# Shaping a Minibinder for a Streptomyces Transposase Family Protein

The target was a transposase family protein from Streptomyces, possibly a single domain of it. Its binding site was a largely hydrophobic surface formed by strands and neighbouring helices, bordered by charged residues.

Target sequence: MQTDAPFRDSLVFEGIDELDFEAVTAAFGTVEVVARGRAAGAACPDCGRRSDRIHDRYQRRLKDLPLADQGFVIRLTVRRFVCGSPDCQRRTFAEPFSKLAAPHARFTMRLNHALERVGLALAGRAGARLAAQLGFGAGRMTLLRRVVRAS

The starting binder, with 70 residues in three helices: SEEMQMFAEFVLNLLKFMSEAARGFKKVSSRADFKRRFGGPVRRYLGPFLDDEDLDVVLDTVYDIFEESQ

The predicted pose of the binder on its target:
Amino acid sequence: MQTDAPFRDSLVFEGIDELDFEAVTAAFGTVEVVARGRAAGAACPDCGRRSDRIHDRYQRRLKDLPLADQGFVIRLTVRRFVCGSPDCQRRTFAEPFSKLAAPHARFTMRLNHALERVGLALAGRAGARLAAQLGFGAGRMTLLRRVVRAS
Amino acid sequence: SEEMQMFAEFVLNLLKFMSEAARGFKKVSSRADFKRRFGGPVRRYLGPFLDDEDLDVVLDTVYDIFEESQ
Repeated sequence: MQTDAPFRDSLVFEGIDELDFEAVTAAFGTVEVVARGRAAGAACPDCGRRSDRIHDRYQRRLKDLPLADQGFVIRLTVRRFVCGSPDCQRRTFAEPFSKLAAPHARFTMRLNHALERVGLALAGRAGARLAAQLGFGAGRMTLLRRVVRAS
Repeated sequence: SEEMQMFAEFVLNLLKFMSEAARGFKKVSSRADFKRRFGGPVRRYLGPFLDDEDLDVVLDTVYDIFEESQ
């Protein structure tokens, strides 16, 4: 009984359940997806008191990874909350993405692999192992044309 | 390009589906149960892009990915 490395790296899916995916852009060979946290607020890392009072927002660009023949990047919108506890020295704190096991690079890697796996499965429905080995190149272009026509 | 934009929209909608499915996965008891629970959502997000046979492939593949993650 043995599973491959996904078992040790599996937190990406618990992390994905914390996110809303809002928007996508495609330019210069890159797909860029904007995501943000679903939680209403967060607990202060110093005092533990929850806050839903937003101080500001900033975006973090997670590590670029290939997706088929394209670049793939997630821009994570991170909210900073106000800590209102009178006894706490922290004034603001960034929402944690606590179900992400590691810095955002590992999350993007695991998500990218999942997306590729779905793409290969769809291409494999068309038939041959050779089509699956060509992956997102030839098979993906055929799939995209089918998708465009279906829309 | 138009093809790149359609690919990007497909990726976005797949991610939306996967996020929704991940939130409910702990209550899923089997592959058949997963397909019953998420057949509506997969059609909602990906039906504009995929026929019924392809939607079934997505359900099976996402189920496998999530099951391996348990």

Nothing was measured at the bench; all structures and effects on binding were computed. Each mutant was made from, and compared with, the best design so far, called the current lead.

## 1. E3L

Binder Glu3, early in helix 1, had no stable contact with the target. The predicted binding outlook for E3L was strongly negative. The mutant could not be placed reliably on the target, so no contacts were available to explain the loss.

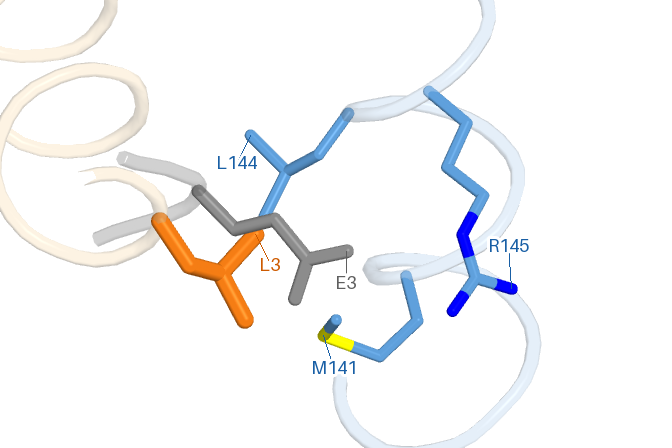
E3L overlaid on the earlier pose, with the old side chain gray, the new one orange, and target Met141, Leu144 and Arg145 blue. Each close-up shows one of several predicted models, with close polar atoms joined by dashes; the discussion ignores those that don't recur across predictions.

## 2. L12H

Binder Leu12, in helix 1, lay against the target strand from Phe21 to Val24. With L12H, predicted binding got worse. Histidine made no lasting contact, and the binder shifted, its Ala22 meeting target Pro66 and Leu67. A polar ring probably suited this strand less well than a hydrophobic chain.

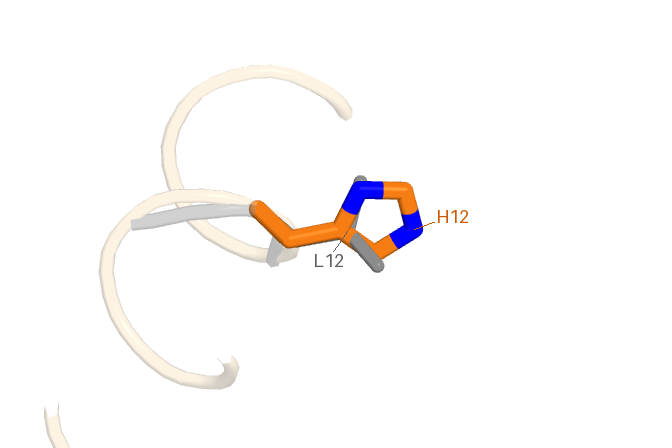
L12H, with the old binder overlaid on the new pose.

## 3. R23K

Binder Arg23, in helix 1, touched target Asp17 and Arg38, despite sharing the latter's charge. The expected effect of R23K was much weaker binding. No dependable pose emerged. Since lysine retained the positive charge, arginine's reach or flat guanidinium group may have mattered.

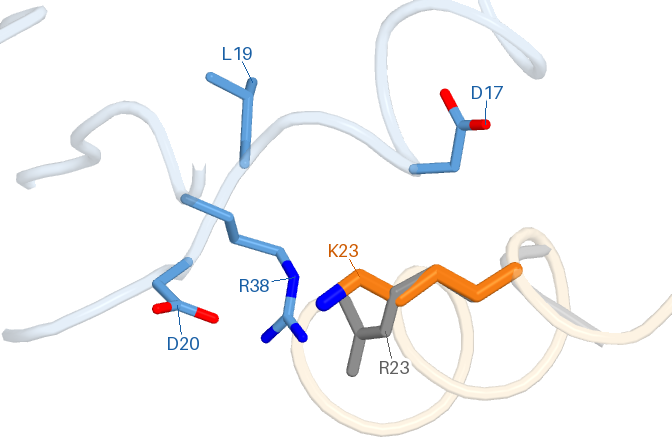
R23K overlaid on the earlier pose, beside target Asp17 and Arg38.

## 4. F38Y

Binder Phe38, in helix 2, made no regular contact with the target. On this prediction, F38Y would make binding stronger, and the mutant became the current lead. Tyrosine also stayed off the interface, but binder Asp54 gained a salt bridge to target Arg129. The added hydroxyl may have acted indirectly by adjusting how the helices packed.

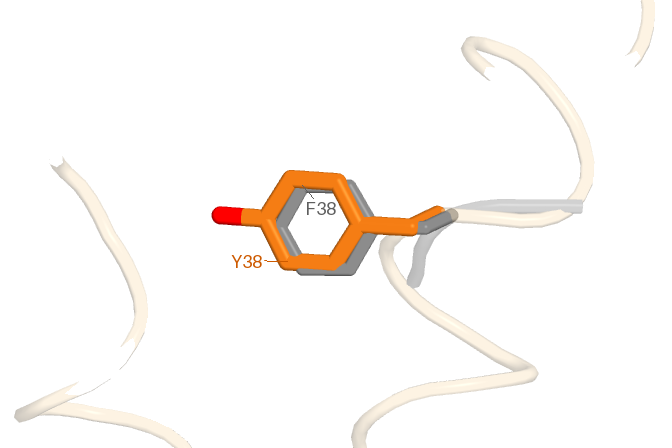
The F38Y swap in close-up.

## 5. F66L

Binder Phe66, in helix 3, had rested on target Phe13 at the start, though not consistently in the current lead. The modelled affinity of F66L came out far behind. Leucine only grazed Phe13. The larger aromatic ring may have supported this edge of the interface or the binder's own core.

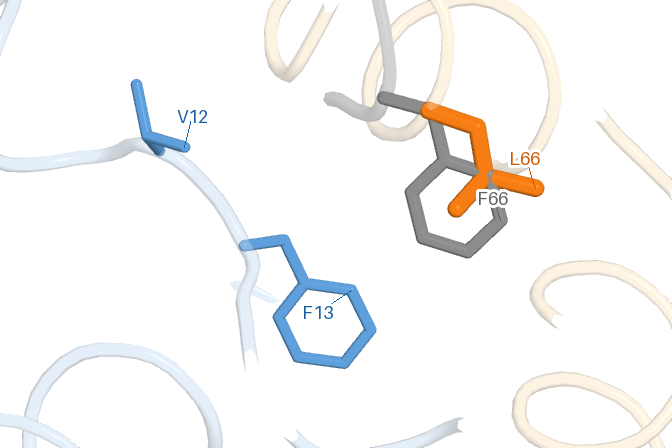
F66L beside target Val12 and Phe13.

## 6. E2P

Binder Glu2, at the beginning of helix 1, had no persistent target partner. The computed binding outlook for E2P was negative. Proline found no partner either. Glutamate's charge often stabilizes a helix's amino end, and that support may have been lost.

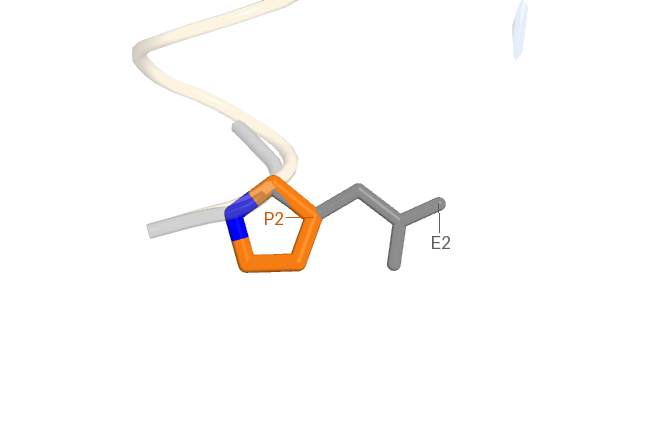
The E2P swap in close-up.

## 7. V42A

Binder Val42, in helix 2, lacked a lasting target contact. When it came to V42A, predicted binding got much worse. The mutant's placement became uncertain. Removing two methyl groups may have loosened the packing that held the helices together.

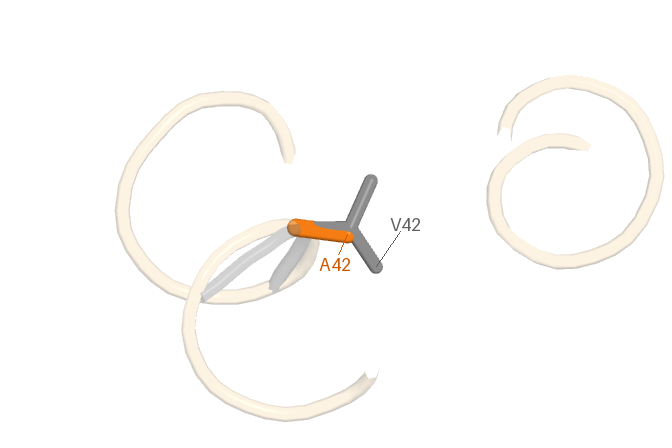
V42A overlaid on the earlier pose.

## 8. R43A

Binder Arg43, also in helix 2, did not consistently touch the target. The modelled effect of R43A was far weaker binding. Alanine formed no stable contact, and the binder moved on the target. Direct contacts did not account for the loss.

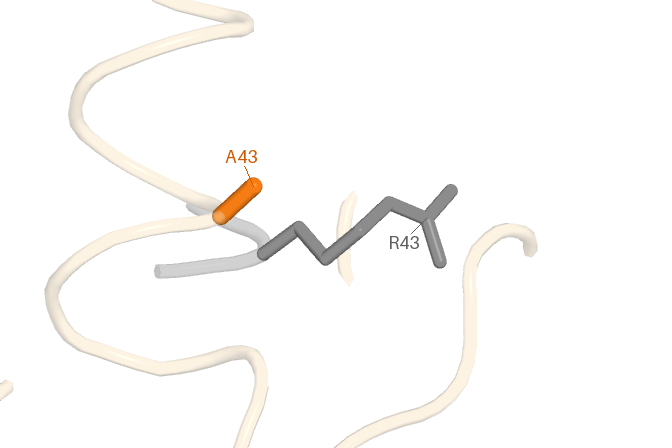
The R43A swap in close-up.

## 9. V58A

Binder Val58, in helix 3, pressed against target Leu122. By prediction, V58A would make binding weaker. Alanine scarcely reached Leu122, suggesting that this hydrophobic contact needed more bulk than a methyl group.

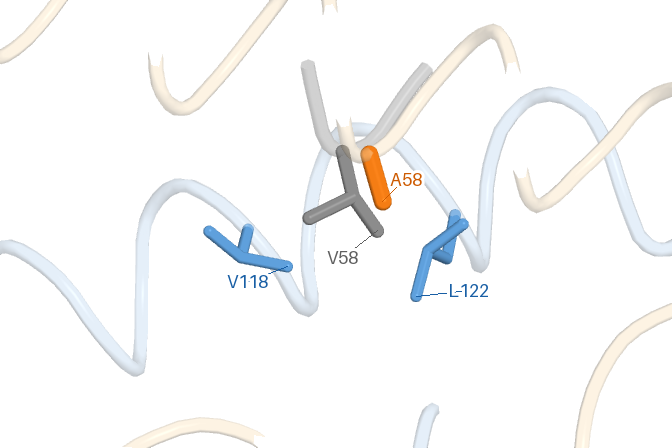
V58A beside target Val118 and Leu122.

## 10. K16D

Binder Lys16, in helix 1, leaned on target Phe21. The computed affinity of K16D came out far behind the current lead's. Aspartate lost that contact and the binder shifted, its Phe7 leaving target Val31 and Leu67. The short carboxylate probably could not replace lysine's hydrocarbon stem, and nearby acidic target residues may have repelled it.

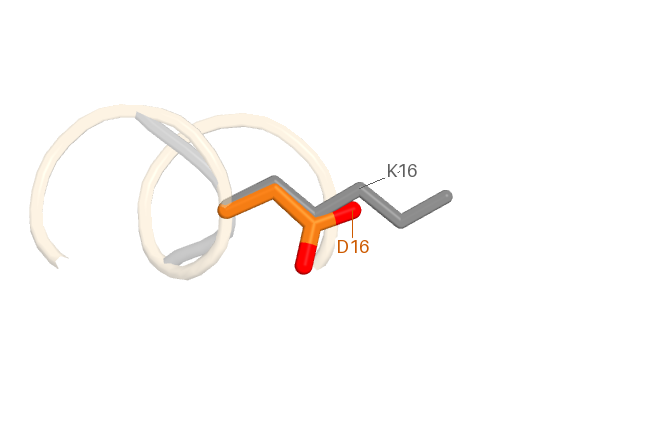
K16D, with the old binder overlaid on the new pose.

## 11. S69P

Binder Ser69, at the end of helix 3, brushed target Leu11, Val12 and Arg110. For S69P, the predicted binding outlook was negative. Proline kept only a faint contact with Leu11, although binder Gln70 now met target Arg110. Lacking a backbone amide hydrogen, proline probably disturbed the last helical turn.

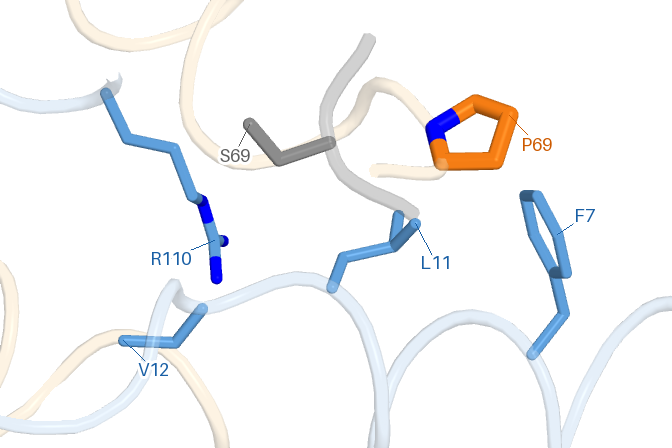
S69P beside target Leu11, Val12 and Arg110.

## 12. R23F

Binder Arg23 still lay against target Asp17 and Arg38. With R23F, modelled binding got much worse. As with lysine, no reliable pose was found. Removing the repulsion from Arg38 apparently could not make up for losing the guanidinium group beside Asp17.

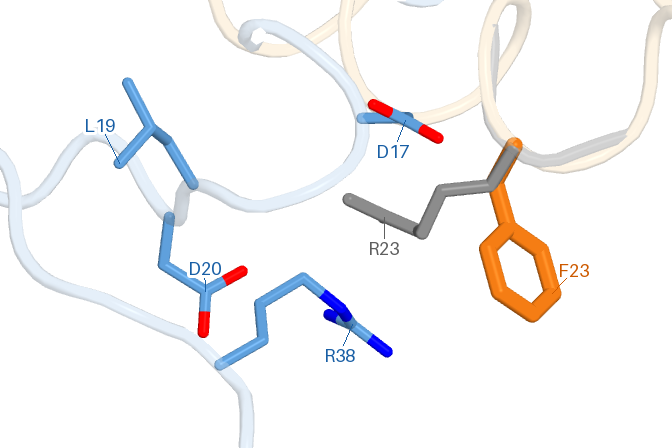
R23F overlaid on the earlier pose, beside target Asp17 and Arg38.

## 13. L14Y

Binder Leu14, in helix 1, nestled against target Leu115 and Val118. The expected effect of L14Y was much weaker binding. Tyrosine held neither contact, and binder Leu15 also lost target Leu115. The bulky, polar-tipped ring probably fitted poorly against this hydrophobic helix face.

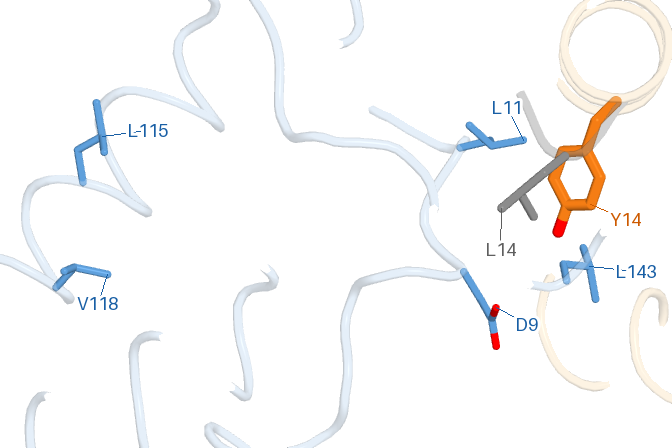
L14Y beside target Leu115, Val118 and Leu143.

## 14. E68R

Binder Glu68, in helix 3, formed a salt bridge with target Arg117. On this prediction, E68R would weaken binding. The swap put two positive charges together, and the bridge from binder Asp54 to target Arg129 also disappeared. Replacing attraction with repulsion was the likely cause.

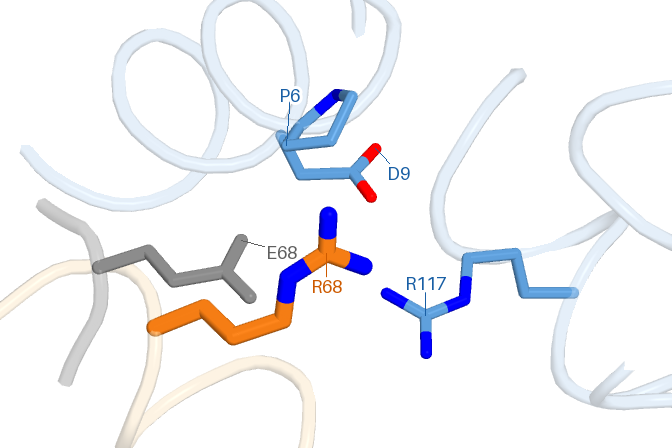
E68R beside target Pro6, Asp9 and Arg117.

## 15. P48A

Binder Pro48, in helix 2, made a backbone hydrogen bond to target Ser151. The predicted affinity of P48A came out ahead, and the swap joined F38Y in the current lead. Alanine had no lasting target contact, so the hydrogen bond seemed dispensable. A more regular helix may have explained the gain.

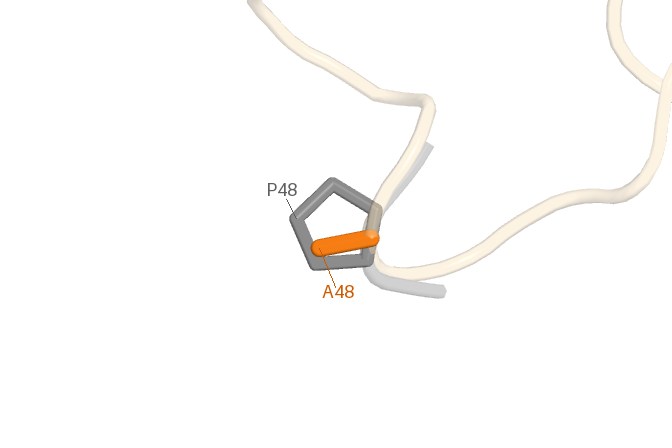
The P48A swap in close-up.

## 16. M4H

Binder Met4, in helix 1, sat against target Ala26, Val31 and Gln70. The computed binding outlook for M4H was strongly negative. Histidine touched target Ala26, Gly29 and Gln70 and hydrogen-bonded to the last, but lost Val31. The new polar bond probably could not repay the loss of methionine's flexible hydrophobic reach.

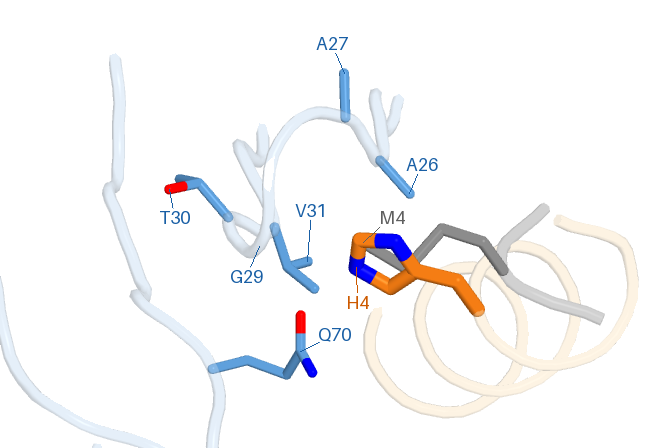
M4H beside target Ala26, Gly29, Val31 and Gln70.

## The resulting design

The best design was F38Y+P48A, predicted to bind far better than the starting binder. Neither new side chain made a stable target contact, suggesting that both acted through the binder's own structure.

Final sequence: SEEMQMFAEFVLNLLKFMSEAARGFKKVSSRADFKRRYGGPVRRYLGAFLDDEDLDVVLDTVYDIFEESQ

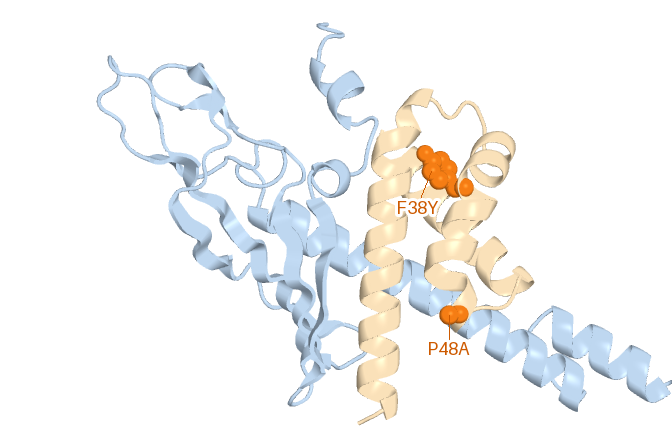
The final complex, with the target pale blue, the binder pale orange, and the side chains changed by F38Y+P48A as orange spheres.

## What the target wanted from a binder

The predictions favored a hydrophobic face on binder helix 1: flexible Met4 reaching target Val31, Leu12 on the strand, and Leu14 against target Leu115 and Val118. They also favored the long stem of binder Lys16 on target Phe21, and arginine over lysine or phenylalanine at binder position 23. Binder Phe7 and Leu15 added packing, and Ser19 hydrogen-bonded to the target backbone, though these three were never varied.

On binder helix 3, the predictions favored hydrophobic bulk at Val58, an aromatic ring at Phe66, and an acidic Glu68 facing target Arg117. Binder Glu53 and Asp54, both untested, made further salt bridges to the target's arginine-rich rim. Behind the interface, binder Tyr38, Val42, Arg43 and Ala48 were preferred.

The changes to avoid, on these predictions, were polar rings at hydrophobic contacts, shortened packing residues, charge reversals at the interface, and prolines in the helices. Even a position with no stable target contact, such as binder Glu3, could be costly to change.